Engineer: An aspartate sits among aromatic and other nonpolar side chains on a helical face of our target, a sigma-70 family RNA polymerase sigma factor from Cryobacterium.

The target sequence is: MVTPLTGVSDQQKLMRSMASGSQAAFGLIYDQLSVPTFAICNHYLKSPAAVDEAMCGLWLYVWRNAAMLSGLGGSPWSIIIGTAERHAAYHAQTERLAREADISVVARR

The starting nanobody is: EVQLLESGGGEVQPGGSLRLSCAASGWVFFISGMSWYRQAPGKQREWVSTIQKFGGTQYAESVKGRFTISRDNAKNTLYLQMSSLRAEDTAVYYCAKLRMFSRSPSSPSSVSYWGQGTLVTVKP

The two are predicted to dock like this:
Amino acid sequence: MVTPLTGVSDQQKLMRSMASGSQAAFGLIYDQLSVPTFAICNHYLKSPAAVDEAMCGLWLYVWRNAAMLSGLGGSPWSIIIGTAERHAAYHAQTERLAREADISVVARR
Amino acid sequence: EVQLLESGGGEVQPGGSLRLSCAASGWVFFISGMSWYRQAPGKQREWVSTIQKFGGTQYAESVKGRFTISRDNAKNTLYLQMSSLRAEDTAVYYCAKLRMFSRSPSSPSSVSYWGQGTLVTVKP
Repeated sequence: MVTPLTGVSDQQKLMRSMASGSQAAFGLIYDQLSVPTFAICNHYLKSPAAVDEAMCGLWLYVWRNAAMLSGLGGSPWSIIIGTAERHAAYHAQTERLAREADISVVARR
Repeated sequence: EVQLLESGGGEVQPGGSLRLSCAASGWVFFISGMSWYRQAPGKQREWVSTIQKFGGTQYAESVKGRFTISRDNAKNTLYLQMSSLRAEDTAVYYCAKLRMFSRSPSSPSSVSYWGQGTLVTVKP
């Protein structure tokens, strides 16, 4: 059976349910978005440990901020995907900048 | 920071019962799978049981019907109820968090964090 994509209205309904504390709603959201958010984290972060940490952080953020996220309007799935992209890119950039600073200090000599 | 703390181990007679607990923190507990593993002296760590995020459970054949895995998502706690214990169940029991995106419920390669373990001894 082919399941249609979740429409924005249904996405918003799930987000509001999660914001009210529904673990089942969070699970349905996670089941739909775990693959793409994992792929985003894995693109930026190569270590399996770093990817798991980023996934933990992303989804803890989504859970804790469900009420705020549900109020933003537009597609909640797009918001969560964008959050995953920014989160993963930030961690990768932060690690790169720290490495470059260490290299610069060493290279001055 | 992910933290896992096992408790409830001890000594028990054959046929007895114990309940192990694992207190968890540092992530959204209810959306990851959790497992129990055990390691008997001189043996490799072996998978015992897994509970998936919405309650699906799997058991190693050696413990099926005697052990029950459960979780309390409100208390962020994993449990293992052990009954009809045998000498072969003597081991250090480890709580294990599975990766947020794990491929197999019974493979140690799916484990992202291990507890420190709690000793269960079944006396002859």

Analyst: That aspartate is target D52, numbering each chain sequentially rather than by an antibody scheme. All structures and binding outcomes here are computed predictions, not measurements.

Engineer: I'm deciding whether to order the binder's S112N variant. Does it bind better or worse than the start?

Analyst: Worse; predicted binding drops. In CDR3, both serine and asparagine hydrogen-bond to target D52, so the contacts don't explain the loss. The start remains the baseline, the best design so far, on which each variant is built.

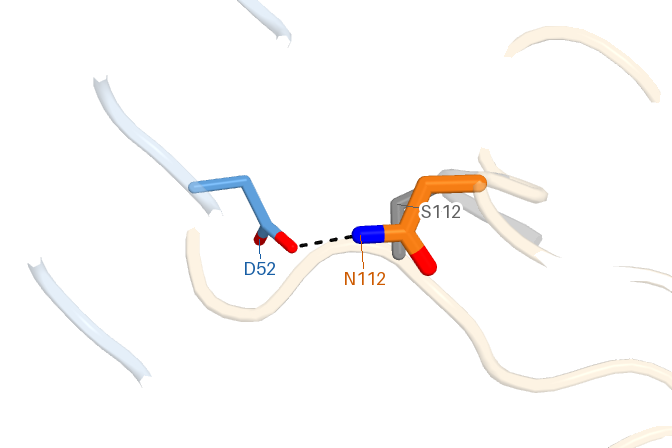
S112N beside target D52, with the old side chain gray, the new one orange and the target blue. Throughout, dashed lines are the polar contacts of just the one model drawn; the description keeps to bonds found in a majority of the models.

Engineer: Hypothetically, would F30R with Y113F make binding worse or better?

Analyst: Neither, as modelled. Binder F30 in CDR1 lies against target Q23, F26 and W63, whereas arginine only grazes Q23. In CDR3, Y113F loses faint contact with target D52 and E53. These contacts seem dispensable here, but the baseline stays.

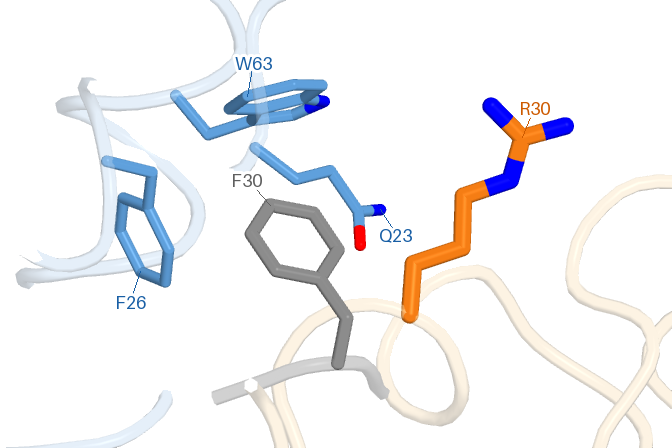
F30R with target Q23, F26 and W63.

Engineer: Does K97V with F101Y improve complementarity?

Analyst: No, predicted binding is far worse. In CDR3, K97 forms a salt bridge with target D52, and F101 rests on target S34, V35 and F38. The variant removes a charge, adds a hydroxyl and has no reliable pose. Either replacement could be responsible.

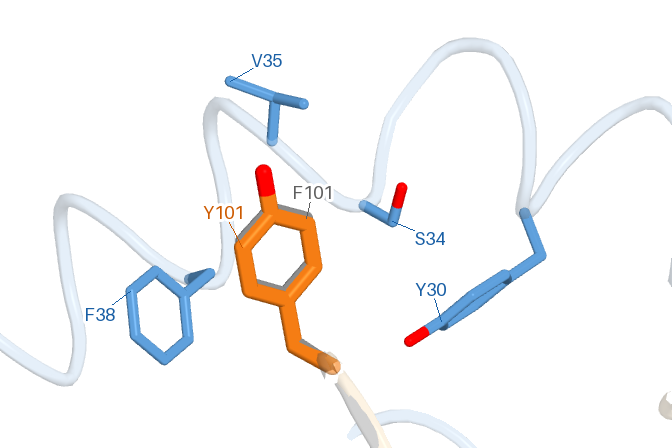
F101Y with target Y30, S34, V35 and F38.

Engineer: Is K97N alone worth ordering over the baseline?

Analyst: No, predicted binding drops sharply. Asparagine is shorter than lysine and neutral, so it cannot keep the salt bridge to target D52, and the binder is no longer confidently placed. That charge pair probably anchors CDR3.

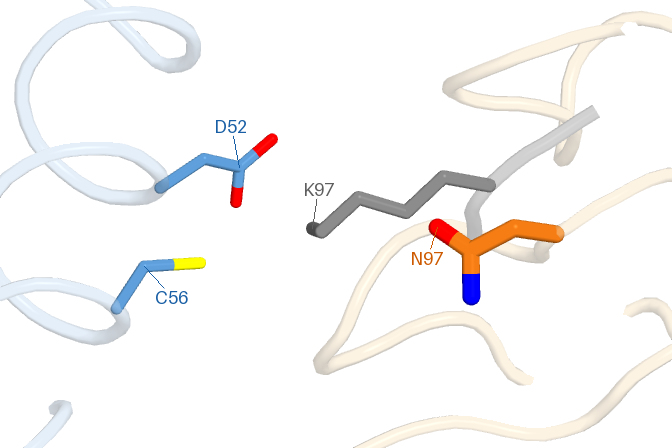
K97N with target D52 and C56.

Engineer: Would K97Y with F101Q make binding worse or better?

Analyst: Far worse, in the prediction. Tyrosine offers target D52 no positive charge, and glutamine removes the ring lying against target V35 and F38. No dependable pose emerges. Losing the lysine may be enough, so glutamine's share is unknown.

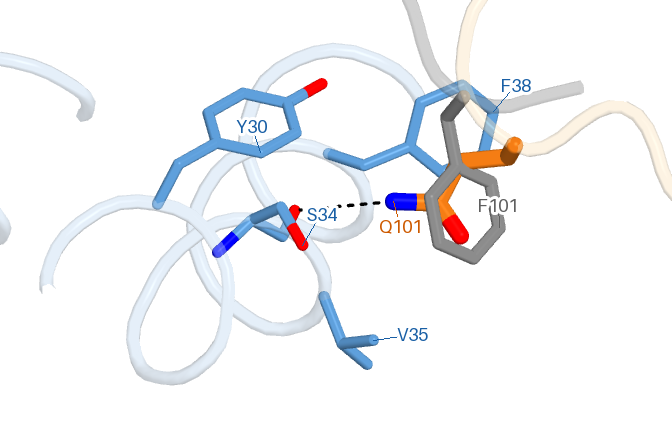
F101Q with target Y30, S34, V35 and F38.

Engineer: Does V28L with K97N improve the fit?

Analyst: No, computed binding worsens greatly. Binder V28 in CDR1 nestles against target F26, L60 and W63, but the larger leucine's contacts can't be read from this uncertain pose. K97N is already very damaging alone, and leucine doesn't rescue it.

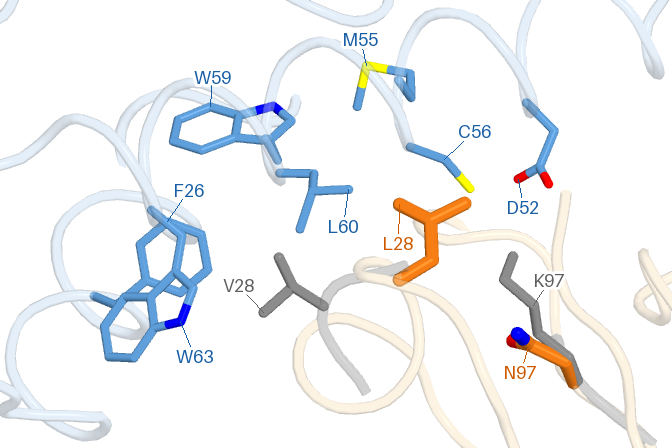
V28L and K97N laid onto the baseline's pose, near target F26, D52, L60 and W63.

Engineer: If I order W27R with K53R, should I expect better or worse binding?

Analyst: Better; predicted binding improves. W27R in CDR1 exchanges contact with target C56 for L60. K53R in CDR2 trades a salt bridge with target D31 for packing against F26 and Y30, rings that can suit arginine's flat end. Binder V28 loses target F26 and W63, and binder I31 loses target Y30. This comparison doesn't separate the replacements, and both enter the baseline.

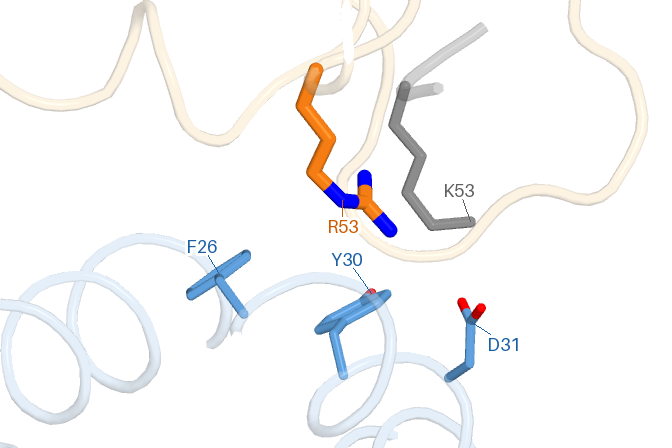
K53R with target F26, Y30 and D31.

Engineer: Suppose that baseline takes F30Y and M100V. Worse or better?

Analyst: Worse, as modelled. Tyrosine keeps the phenylalanine's contacts with target Q23 and W63. Binder M100 in CDR3 touches target Y30, M55, C56 and W59, and its backbone hydrogen-bonds to Y30 and D52. Valine keeps everything except W59, which casts suspicion on M100V without isolating it.

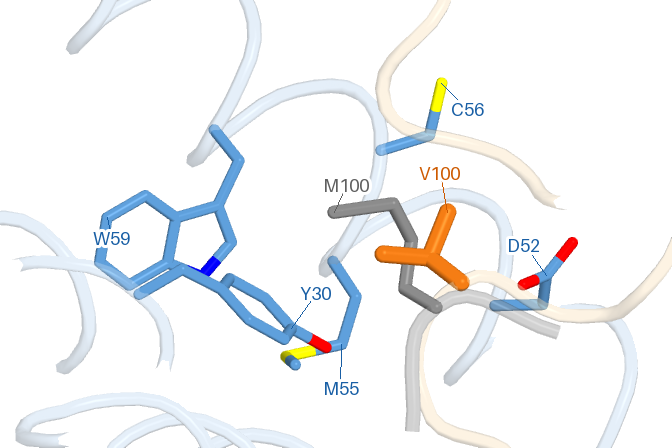
M100V with target Y30, D52, M55, C56 and W59.

Engineer: Does M100V by itself improve complementarity?

Analyst: No, predicted binding worsens. Again the backbone hydrogen bonds survive and contact with target W59 disappears. In this baseline, the short, branched valine seems unable to fill the space that flexible methionine reaches.

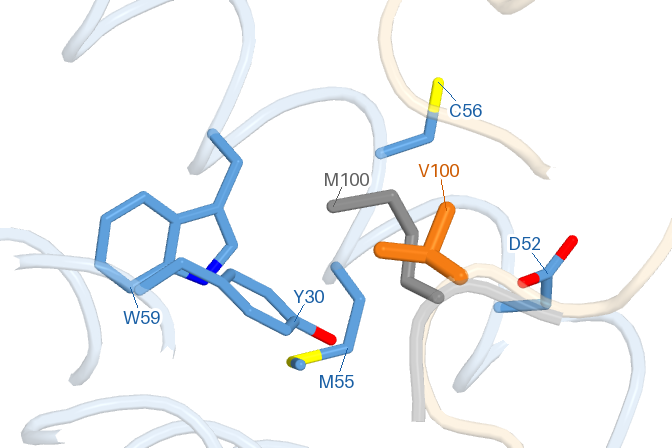
M100V alone, with target Y30, M55, C56 and W59.

Engineer: I'm considering ordering R53L with F101W. How does it compare?

Analyst: Worse; expected binding drops. Leucine gives up arginine's packing against target F26 and Y30 and finds no stable partner. The bulkier tryptophan keeps target F38 but leaves S34 and V35 for P48, V51 and D52. Binder R27 also loses target L60, and binder R99 loses its packing against target D52. The blame can't be divided.

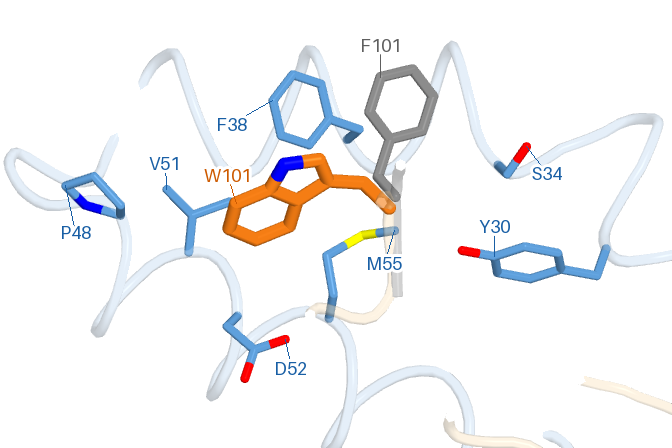
F101W with target S34, F38, P48, V51 and D52.

Engineer: Hypothetically, would R99M hurt or help?

Analyst: Neither, by prediction. Binder R99 in CDR3 hydrogen-bonds to the backbone of target P48 and leans on D52. Methionine keeps only the D52 packing, suggesting that the charge and hydrogen bond add little. Arginine stays.

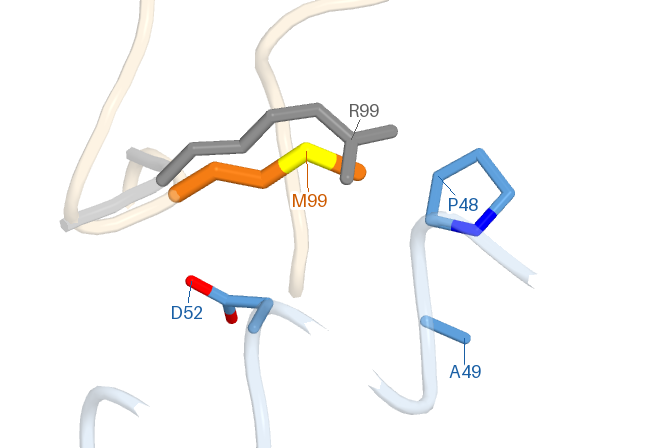
R99M with target P48, A49 and D52.

Engineer: Does V28F with M100K make a better match?

Analyst: No, modelled binding is far worse. In this baseline, binder V28 touches target C56, while binder M100 sits among target Y30, M55, C56 and W59. The variant cannot be placed with confidence. Phenylalanine may crowd CDR1, or lysine may bury a charge in nonpolar surroundings; neither effect is isolated.

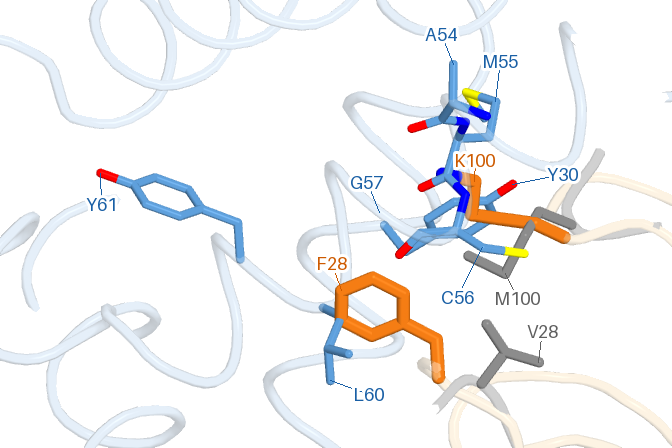
M100K and V28F laid onto the baseline's pose, near target Y30, M55, C56 and L60.

Engineer: Would R27W be a better or worse order than the baseline?

Analyst: Better; predicted binding improves. Restoring tryptophan moves this residue's contact from target L60 to C56, and the pose shifts. Binder V28 regains target F26, L60 and W63, while binder F30, R53 and F54 lose target W63, Y30 and G27, respectively. The large ring plausibly helps seat CDR1 on the hydrophobic patch. This becomes the baseline, and since it differs from the start only by K53R, that replacement earns credit too.

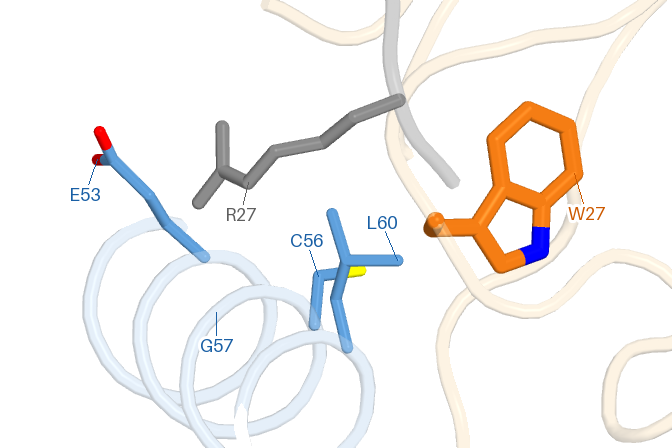
R27W with target E53, C56, G57 and L60.

Engineer: Would G26E make the binder worse or better?

Analyst: Far worse, as computed. Binder G26 in CDR1 only brushes target L60, and glutamate makes no lasting contact. Binder V28 loses target F26, L60 and W63, although binder W27, F30 and R53 gain target L60, W63 and Y30, respectively. Glycine may permit a loop shape that holds V28 in place.

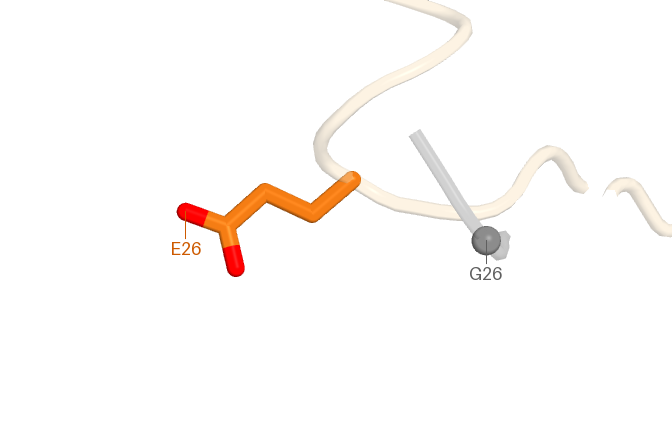
G26E with the old binder laid onto the new pose, and no target residue close enough to draw.

Engineer: Does R99L improve complementarity?

Analyst: No, predicted binding is about the same. Arginine here rests against target P48 and D52, and leucine keeps just D52. As with methionine, an uncharged chain appears sufficient. The baseline is unchanged.

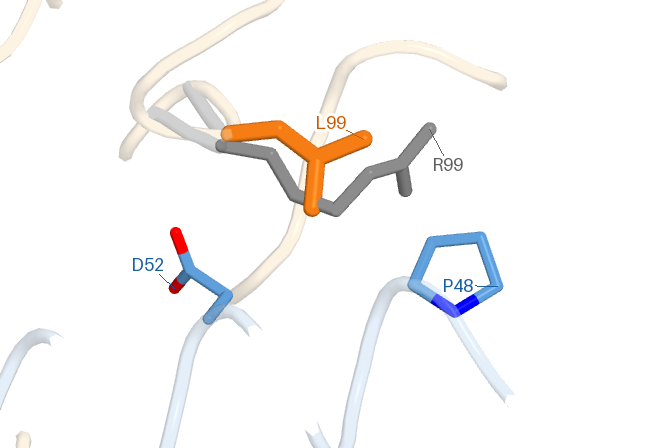
R99L with target P48 and D52.

Engineer: I'm weighing an order for M100F. Better or worse?

Analyst: Better; modelled binding improves. In the current pose, methionine touches target M55 and C56, with a backbone hydrogen bond to D52. Phenylalanine retains all that and adds packing against D52, while binder K97 gains target C56. The broad, rigid ring may fill this space more snugly. M100F joins the baseline.

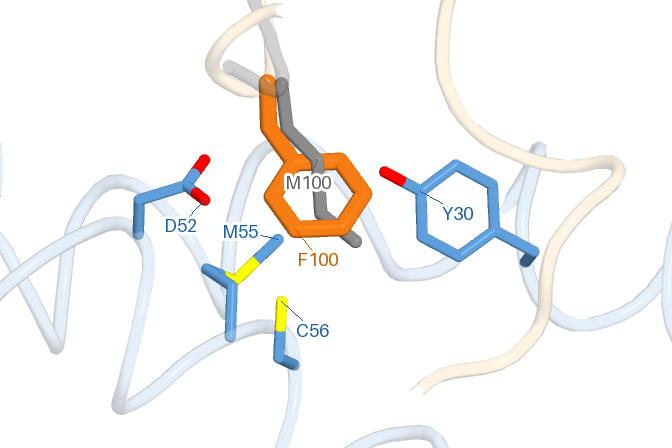
M100F with target Y30, D52, M55 and C56.

Engineer: Hypothetically, what would R53F do to binding?

Analyst: Make it far worse, in the prediction. Binder R53 now lies against target Y30 and forms a salt bridge with D31. Phenylalanine touches target F26, G27 and Y30 but cannot pair with the acid. The pose shifts: binder W27 loses target C56, and binder V28 loses target F26 and W63. Binder F30, I31 and F54 gain target W63, L60 and G27, respectively, apparently without compensating.

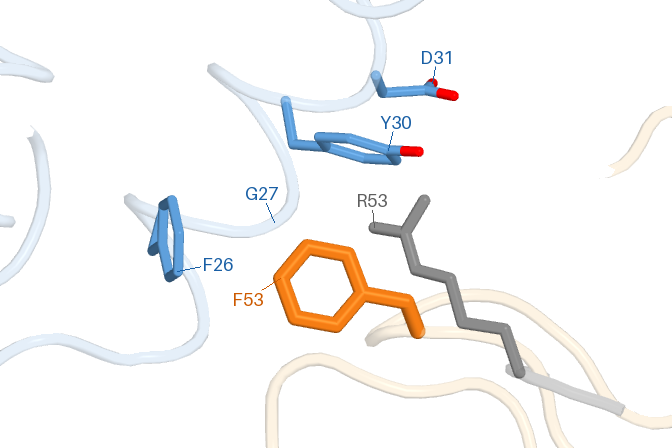
R53F with target F26, G27, Y30 and D31.

Engineer: Does F100V with Y113L improve the fit?

Analyst: No, computed binding is essentially unchanged. Valine keeps target M55 and the backbone bond to D52, exchanging packing against D52 and C56 for F38. Leucine loses tyrosine's glancing contacts with target D52, E53 and C56. Binder I31 gains target C56 as binder K97 loses it, and binder F30 loses target Q23. Valine's effect may therefore depend on the pose or the accompanying replacement. Neither replacement is kept.

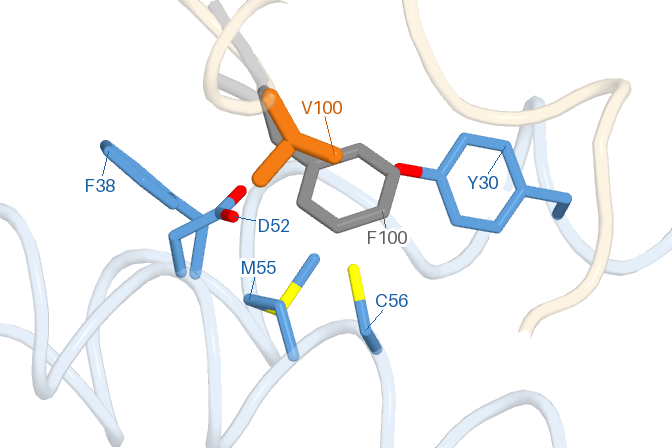
F100V with target Y30, F38, D52, M55 and C56.

Engineer: Which design is best overall?

Analyst: The one carrying K53R and M100F, predicted to bind far better than the start, with a confidently modelled interface.

Its sequence is: EVQLLESGGGEVQPGGSLRLSCAASGWVFFISGMSWYRQAPGKQREWVSTIQRFGGTQYAESVKGRFTISRDNAKNTLYLQMSSLRAEDTAVYYCAKLRFFSRSPSSPSSVSYWGQGTLVTVKP

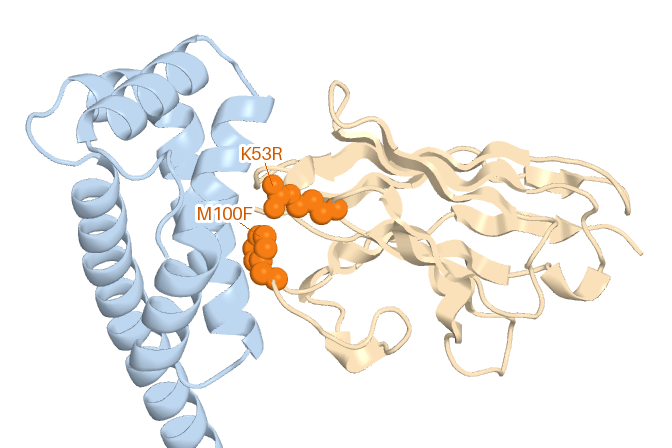
The final complex, with the target pale blue, the binder pale orange, and binder R53 and F100 as orange spheres.

Engineer: What does this target want from a binder?

Analyst: The predictions favor hydrophobic packing supported by two charge pairs: binder K97 with target D52, and binder R53 with target D31. In CDR3, they favor phenylalanine at 100 against target M55 and C56, though size alone doesn't explain that position. Binder F101 covers target S34, V35 and F38, but is never replaced alone. At binder position 112, serine is preferred to asparagine.

In CDR1, they favor glycine at 26 and tryptophan at 27, with V28 seated against target F26, L60 and W63. Binder position 99 tolerates methionine or leucine, and positions 30 and 113 look permissive, though only in paired variants. The predictions argue most strongly against removing the positive charge at binder position 97 or 53, or putting glutamate at 26.